Nanobody mutations at the surface of a RidA family protein

The target is a RidA family protein from Alphaproteobacteria.

Target sequence: MSEAGRDRLRVTTGAPWEDLVAYRRAVRVGDQVFVAGTVAVDDAGQPFAPGDAGAQASRCLEIIAQALEKAGSHISHVVRTRLFVIDMSLETQRAVGQAHRKVFADFPPACSMIGVAALAGPDFIIEIEADAVIPPGA

Starting nanobody, numbered sequentially along the chain: QVQLVETGGGLVQAGGSLRLSCATSGFTIRYSISGWYRQAPGKERELVASILFGGFTEYADSVKGRFTISRDNAKNTISLEMNSLKPDDTAVYYCNIKSAFKKGADNWGQGTQVTVSS

Predicted structure:
Amino acid sequence: MSEAGRDRLRVTTGAPWEDLVAYRRAVRVGDQVFVAGTVAVDDAGQPFAPGDAGAQASRCLEIIAQALEKAGSHISHVVRTRLFVIDMSLETQRAVGQAHRKVFADFPPACSMIGVAALAGPDFIIEIEADAVIPPGA
Amino acid sequence: QVQLVETGGGLVQAGGSLRLSCATSGFTIRYSISGWYRQAPGKERELVASILFGGFTEYADSVKGRFTISRDNAKNTISLEMNSLKPDDTAVYYCNIKSAFKKGADNWGQGTQVTVSS
């Protein structure tokens, strides 16, 4: 659910974790949308495709796209992605890069891929956050 | 399919102890909010103890200091250690889980009877 206004518009999915640790799926300030760090969960909130970095990356981007739409934005408005990965192997880089390219080939954002020690649990290989800027007249 | 099976209930004298166990299948409890609820005859179901994603615990005032909830992510089980039991603890105890990451309905077990005699 989002709220219109000059100050802040906060998108929620109703997930209990949002209230428990005080975060929102996305926050919109004017034309800027900041999407929370996203791990690959299925429709039941369980880990999606454990062990498969590419499938998890694609799922993260699907969830991010949904959050952007709820904020009145679109995946093509993304100008920044940060890709946090467990184990920066060549296989992981290739799989994650291919998933990212499938979404952003026509609208490439500024992107960082960063190796991290841990994510929310051992079933997650990747977490993605994204920032969007809604173009004029959108 | 998500399934929850409670065990460990029974008849015990006041001051005694029981350990309840909830075996779960069909999902990974590590990313859940898990809890024990109880319902005495003619009363509404009430929260006894919960354990959150991240490991924080919460207890009803009536059981604080006597009951301990724990979670074993590897075995996919949720436990409730009940000490210093009172007749007022008599109820059917239910295991409950829900995803921390997704809005949705709770999942409930069928319950296990705990009866505390004076």

Every structure and binding outcome described here is a computed prediction, not a measurement.

The starting nanobody serves as the reference, and the first variant has leucine in place of its Phe53 and asparagine in place of its Phe101. The predicted strength of binding shrinks sharply. In the reference, both rings lie against the target's Trp17, and Phe101, in CDR3, also meets the target's Val41 and Phe124. The variant cannot be placed reliably on the target, perhaps because a small polar amide covers this hydrophobic patch poorly.

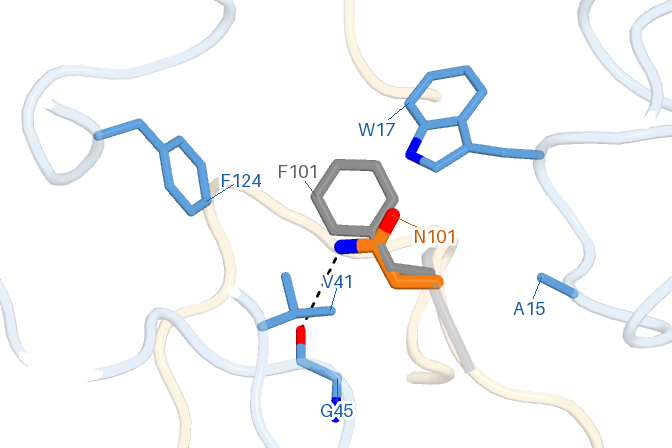
Asparagine in place of Phe101 near the target's Trp17, Val41 and Phe124, with the old side chain gray, the new one orange and target residues blue. Dashes in these pictures mark polar contacts in a single prediction; the text counts only contacts that most of the models share.

The next variant carries glutamate in place of Arg30, threonine in place of Leu52 and valine in place of Ala100. On this prediction, binding would be much weaker. The original residues touch the target's Pro122, Leu20 and Trp17, respectively, the last through a hydrogen bond between backbones. No dependable complex emerges to show which change matters.

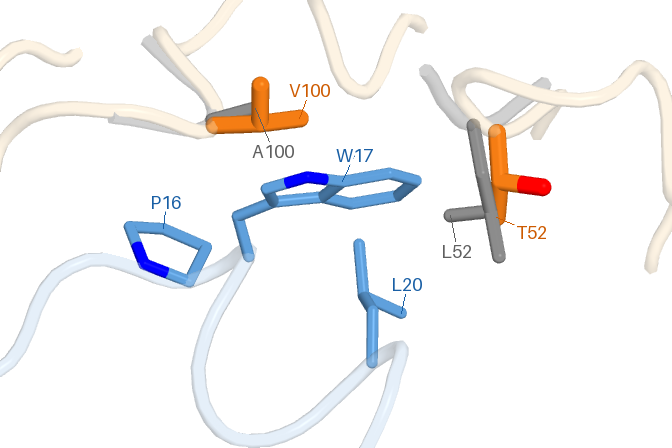
Valine in place of Ala100 and threonine in place of Leu52, beside the target's Pro16, Trp17 and Leu20.

For binding to the target, valine in place of Phe27, histidine in place of Tyr31, and arginine in place of both Leu52 and Phe101 are predicted to be highly detrimental. Tyr31, in CDR1, normally nestles among the target's Pro47, Gly121, Asp123 and Phe124, hydrogen bonding to both the backbone and side chain of Asp123. Histidine may fall short of those partners, and the arginines bring charge to nonpolar surfaces, but the variant's position is too uncertain to tell.

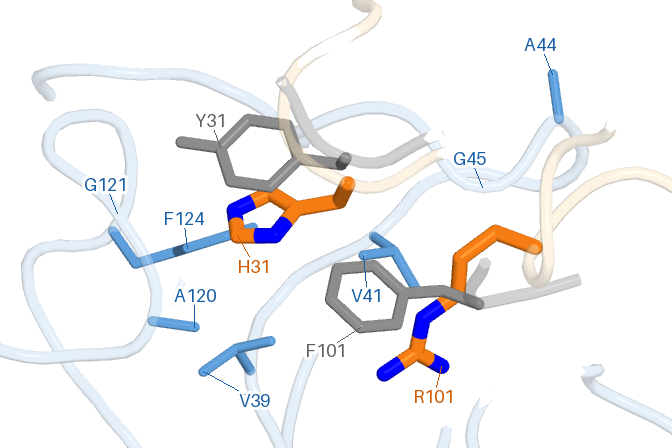
Histidine in place of Tyr31 and arginine in place of Phe101, overlaid on the reference pose near the target's Val39, Val41, Gly121 and Phe124.

With glutamine in place of Phe27, valine in place of Tyr31 and tryptophan in place of Phe101, modelled binding drops steeply. No clear binding mode remains. Position 101 stays aromatic, but CDR1 gives up the ring resting on the target's Gln46 and the tyrosine that bonds to its Asp123.

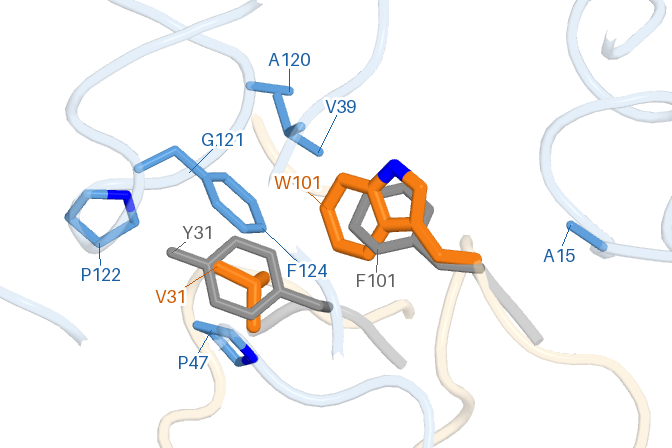
Tryptophan in place of Phe101 and valine in place of Tyr31, with the target's Val39, Pro47, Gly121 and Phe124.

Tryptophan in place of Arg30, methionine in place of Ile33, isoleucine in place of Phe101 and phenylalanine in place of Lys102 would make predicted binding far weaker. In the reference, Ile33 touches the target's Pro16 and Leu20, while Lys102 lies along its loop from Asp43 to Gly45. The variant finds no convincing orientation, suggesting that hydrophobic side chains alone do not ensure a fit.

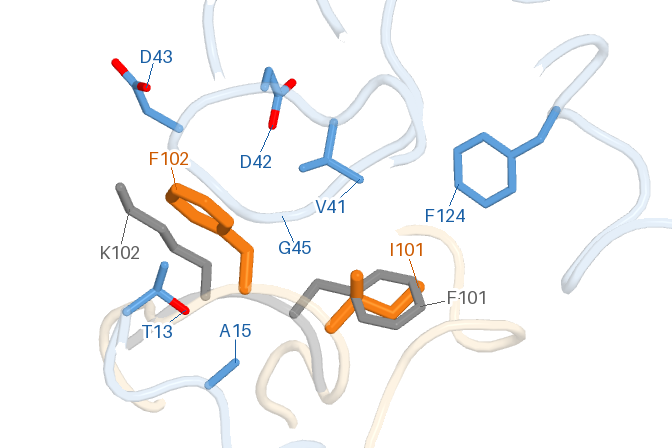
Phenylalanine in place of Lys102 and isoleucine in place of Phe101, near the target's Val41, Asp43, Gly45 and Phe124.

Phenylalanine in place of Tyr31, arginine in place of Lys98, asparagine in place of Ser99 and proline in place of Ala100 are together very unfavorable for computed binding. Phenylalanine lacks the hydroxyl that tyrosine can offer the target's Asp123, and proline constrains the backbone that bonds to the target's Trp17. Either could matter, though no trustworthy structure results. The starting sequence remains the reference.

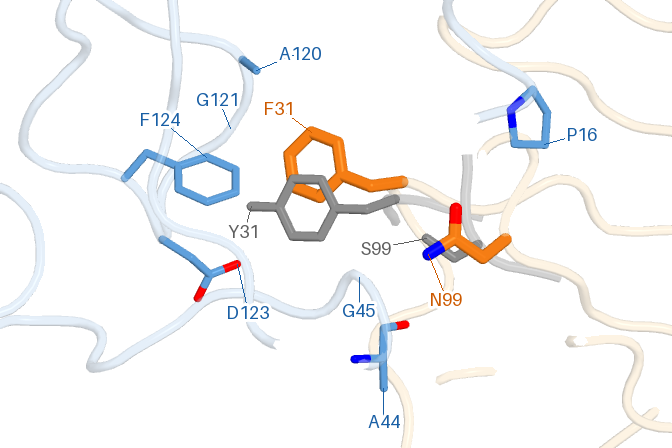
Phenylalanine in place of Tyr31 and asparagine in place of Ser99, overlaid on the reference pose beside the target's Gly45, Asp123 and Phe124.

For the variant with lysine in place of Thr28, leucine in place of Phe53, tyrosine in place of Phe101 and valine in place of Lys102, the predicted strength of binding grows. Lys28 keeps the backbone hydrogen bond to the target's Gln46 and adds a salt bridge to its Asp123. Tyr101 preserves the old ring's contacts and reaches the target's Val39, while Leu53 still meets the target's Trp17. These gains apparently outweigh the loss of contact between position 102 and the target's Asp43, and of Ser99's hydrogen bond to the target's Gly45. All four mutations enter the reference.

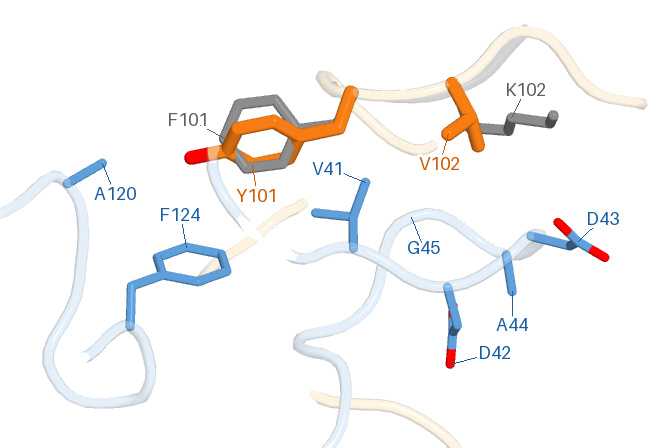
Tyrosine in place of Phe101 and valine in place of Lys102, among the target's Val41, Ala44, Gly45 and Phe124.

On the next prediction, histidine in place of both Val102 and Lys103 would make binding much weaker. His102 leaves the target's Ala44 for its Val41 and hydrogen bonds to the backbone of its Asp42, while His103 stays against the target's Gly14. The contacts offer no clear explanation, and a new hydrogen bond is evidently no guarantee of improvement.

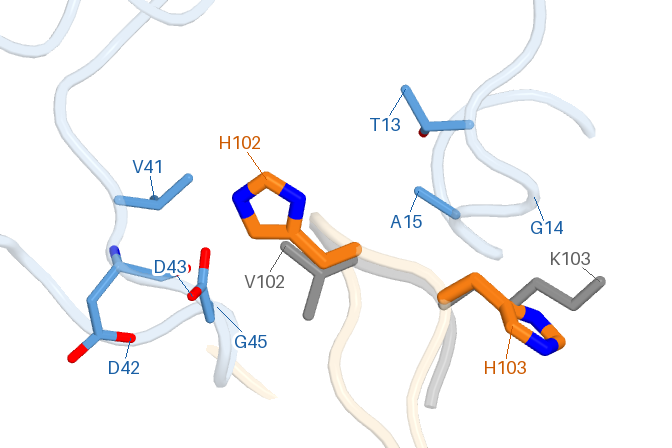
Histidines in place of Val102 and Lys103, with the target's Gly14, Val41, Asp42 and Gly45.

Aspartate in place of Glu58, valine in place of Ala100, phenylalanine in place of Tyr101 and glycine in place of Val102 are predicted to be strongly detrimental. Position 58 has no lasting contact either way. Val100 loses the backbone bond to the target's Trp17, Phe101 slips off the target's Trp17 and Val39, and Gly102 merely grazes the surface. CDR3 seems to sit less snugly, despite a new hydrogen bond from Ser99 to the target's Ala44.

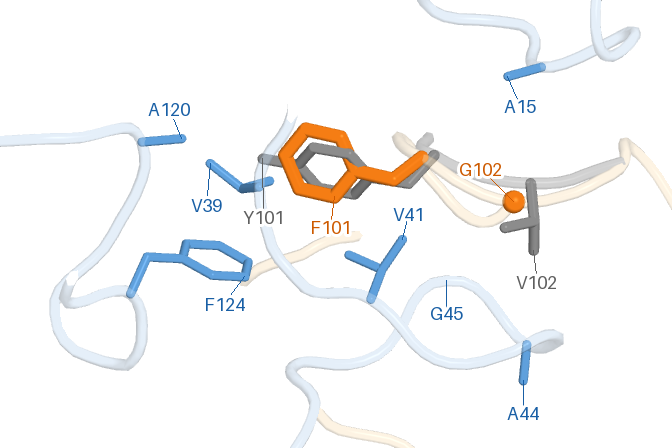
Phenylalanine in place of Tyr101 and glycine in place of Val102, near the target's Val39, Val41, Ala44 and Phe124.

With isoleucine in place of Leu52, tryptophan in place of Ala100, threonine in place of Tyr101 and phenylalanine in place of Val102, computed binding declines. Ile52 maintains contact with the target's Leu20, and Phe102 shifts onto its Asp43. Trp100 touches the target's Trp17 without the backbone bond, and Thr101 appears too short to cover the patch that tyrosine occupied.

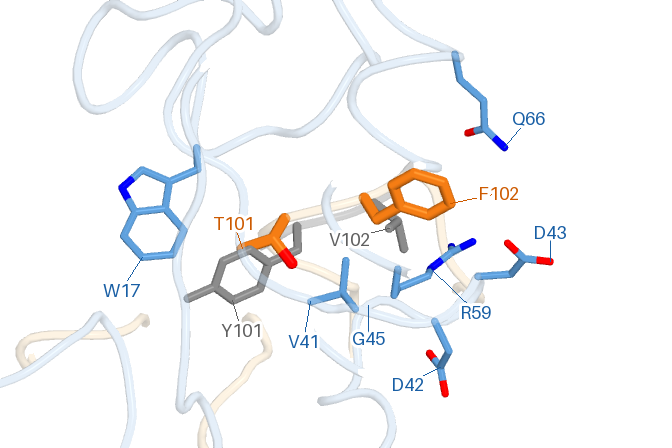
Phenylalanine in place of Val102 and threonine in place of Tyr101, with the target's Trp17, Val41, Asp43 and Gly45.

Tyrosine in place of Leu52, leucine in place of Ala100 and glutamine in place of Tyr101 would leave predicted binding far weaker. The model settles on no definite arrangement. Added bulk beside the target's Trp17 and removal of the neighboring aromatic ring are both plausible causes.

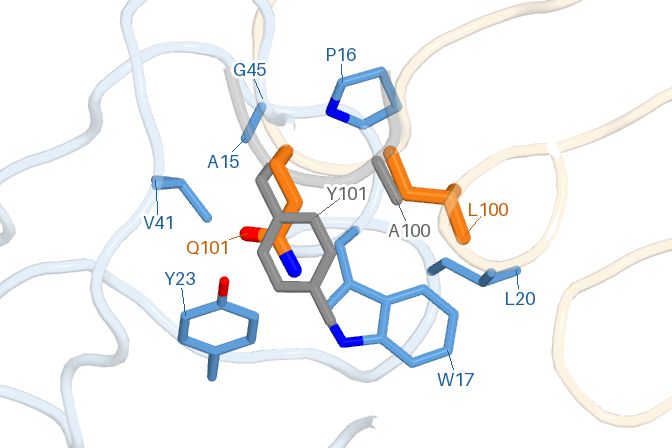
Glutamine in place of Tyr101 and leucine in place of Ala100, near the target's Pro16, Trp17 and Val41.

For modelled binding, threonine in place of Phe27 with phenylalanine in place of Tyr31 is severely detrimental. No reliable complex forms, although CDR3 is untouched. This points to the importance of the ring against the target's Gln46, the hydroxyl near its Asp123, or both.

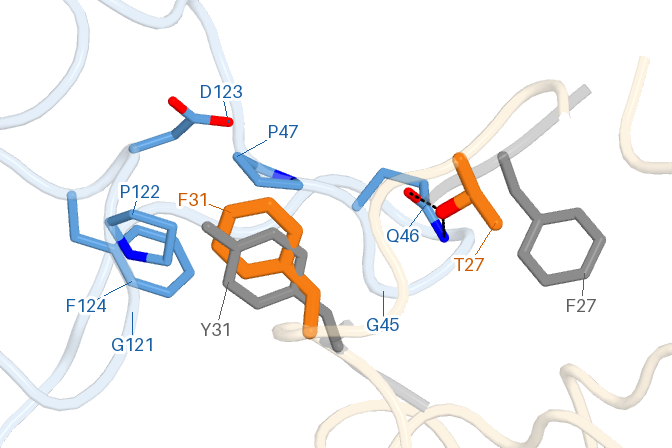
Phenylalanine in place of Tyr31 and threonine in place of Phe27, beside the target's Gln46, Pro47, Asp123 and Phe124.

For the variant with aspartate in place of Phe27, valine in place of Lys28 and tyrosine in place of Lys103, predicted binding shrinks greatly. Asp27 only brushes the target's Gln46. Val28 retains the backbone bond to that residue but cannot form the salt bridge to the target's Asp123. Tyr103 still meets the target's Gly14, and Ala105 gains contact with its Ala44, apparently too little to compensate. The reference stands.

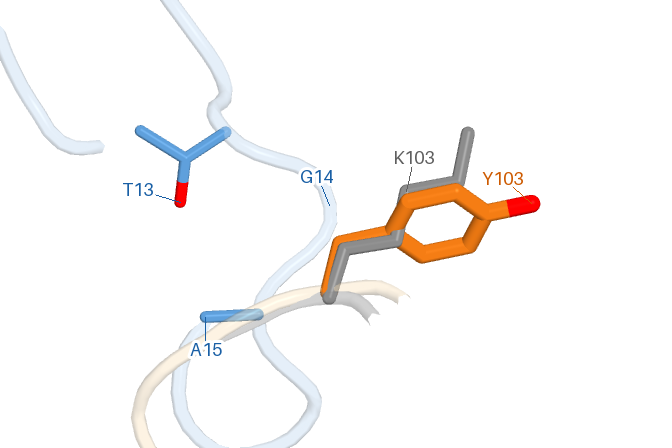
Tyrosine in place of Lys103, alongside the target's Thr13, Gly14 and Ala15.

Tyrosine in place of Arg30, aspartate in place of Leu52 and alanine in place of Ser99 would, by prediction, make binding stronger. Tyr30 extends the old contact with the target's Pro122 to its Gly121, plausibly because a flat ring lies well on this stretch of loop. Asp52, in CDR2, moves from the target's Leu20 to its Trp17, an unexpected setting for a charge, and Ala99 remains marginal to the interface. Their separate contributions are unknown, and all three are carried forward.

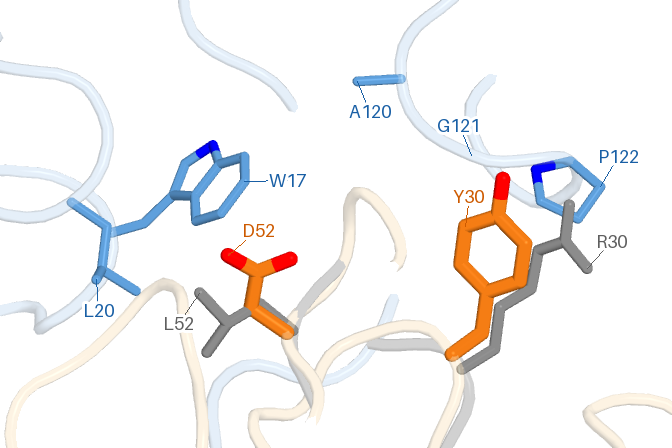
Tyrosine in place of Arg30 and aspartate in place of Leu52, with the target's Trp17, Leu20, Gly121 and Pro122.

Asparagine in place of Tyr31, histidine in place of Gly54 and serine in place of Tyr101 are expected to harm binding greatly. Gly54 scarcely reaches the target's Trp17, whereas both tyrosines make extensive contacts that include its Phe124. Small polar replacements probably leave that surface uncovered, and the variant has no credible placement.

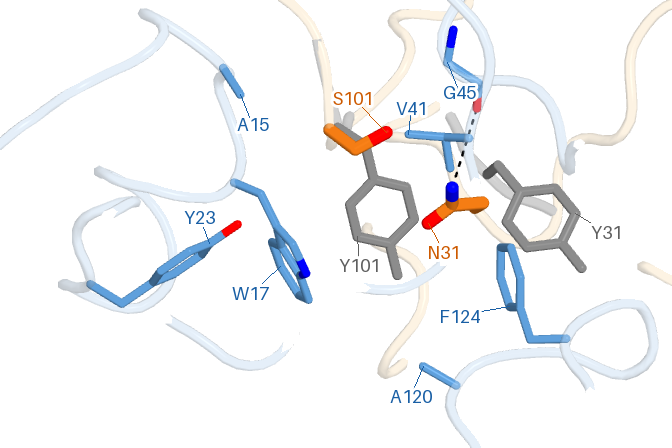
Asparagine in place of Tyr31 and serine in place of Tyr101, near the target's Trp17, Val41 and Phe124.

With leucine in place of Gly54 and valine in place of Ala105, the computed strength of binding rises. Leu54 now rests on the target's Trp17 and Val105 on its Ala44, so both seem to add nonpolar contact where there was little. Tyr101 regains the target's Val39 and Val102 reaches its Asp43, although Ile33 loses its contact with the target's Leu20. Both mutations join the reference.

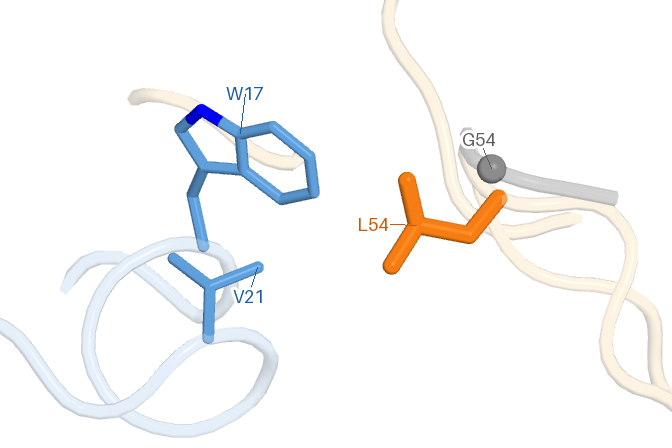
Leucine in place of Gly54, beside the target's Trp17 and Val21.

Arginine in place of Tyr30, tryptophan in place of Tyr101, lysine in place of Val102 and serine in place of Asp106 would make predicted binding weaker. Arg30 gives up the target's Gly121. Trp101 covers much of the same patch as tyrosine but loses the target's Val39 and a hydrogen bond to the backbone of its Ala120. Lys102 forms a salt bridge with the target's Asp43, possibly offset by repulsion from the target's nearby Arg59. Position 106 stays clear of the interface.

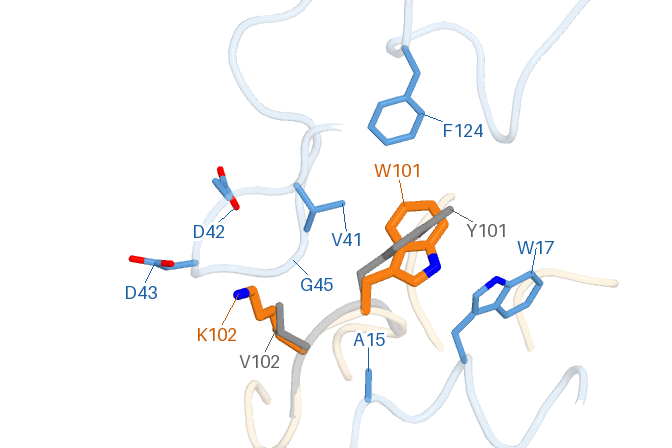
Tryptophan in place of Tyr101 and lysine in place of Val102, with the target's Trp17, Val41, Asp43 and Phe124.

For binding to the target, arginine in place of Ala100 with asparagine in place of Tyr101 is predicted to be highly detrimental. The complex is no longer well defined. A long charged side chain may disturb the backbone bond to the target's Trp17, while asparagine cannot reproduce the ring's packing.

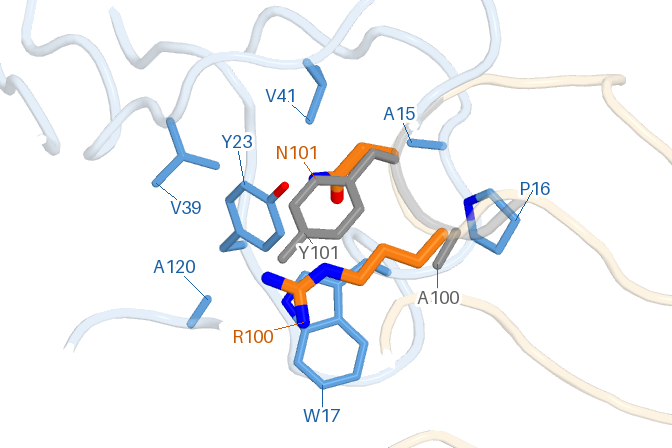
Asparagine in place of Tyr101 and arginine in place of Ala100, near the target's Trp17, Val39, Val41 and Ala120.

The best design is therefore the reference that acquired Leu54 and Val105, which also retains Lys28, Tyr30, Asp52, Leu53, Ala99, Tyr101 and Val102. Its predicted binding is far better than that of the starting nanobody, with moderate confidence in the modelled interface.

Final sequence: QVQLVETGGGLVQAGGSLRLSCATSGFKIYYSISGWYRQAPGKERELVASIDLLGFTEYADSVKGRFTISRDNAKNTISLEMNSLKPDDTAVYYCNIKAAYVKGVDNWGQGTQVTVSS

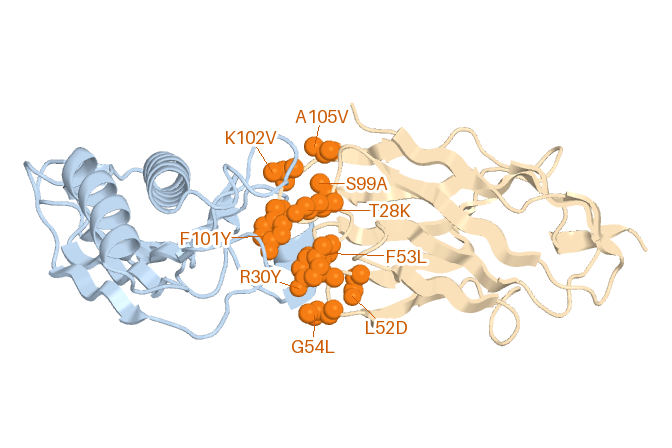
The final complex, with the target pale blue, the nanobody pale orange and side chains that differ from the start shown as orange spheres.

The predictions favor a binder built around two tyrosines. Tyr31 combines packing with hydrogen bonds to the target's Asp123, while Tyr101 covers the target's Trp17, Val39, Val41 and Phe124 and bonds to the backbone of its Ala120. Around these, they favor rings at binder positions 27 and 30, a lysine at 28 to pair with the target's Asp123, and a small alanine at 100 whose backbone meets the target's Trp17. Leucines at 53 and 54 suit that same tryptophan, and compact valines at 102 and 105 suit the target's loop around Ala44.

The predictions argue against replacing Phe27 or Tyr31, enlarging Ala100, or putting a nonaromatic residue at 101. Because every variant combines several mutations, these preferences are inferences from recurring patterns, and no single substitution is tested alone.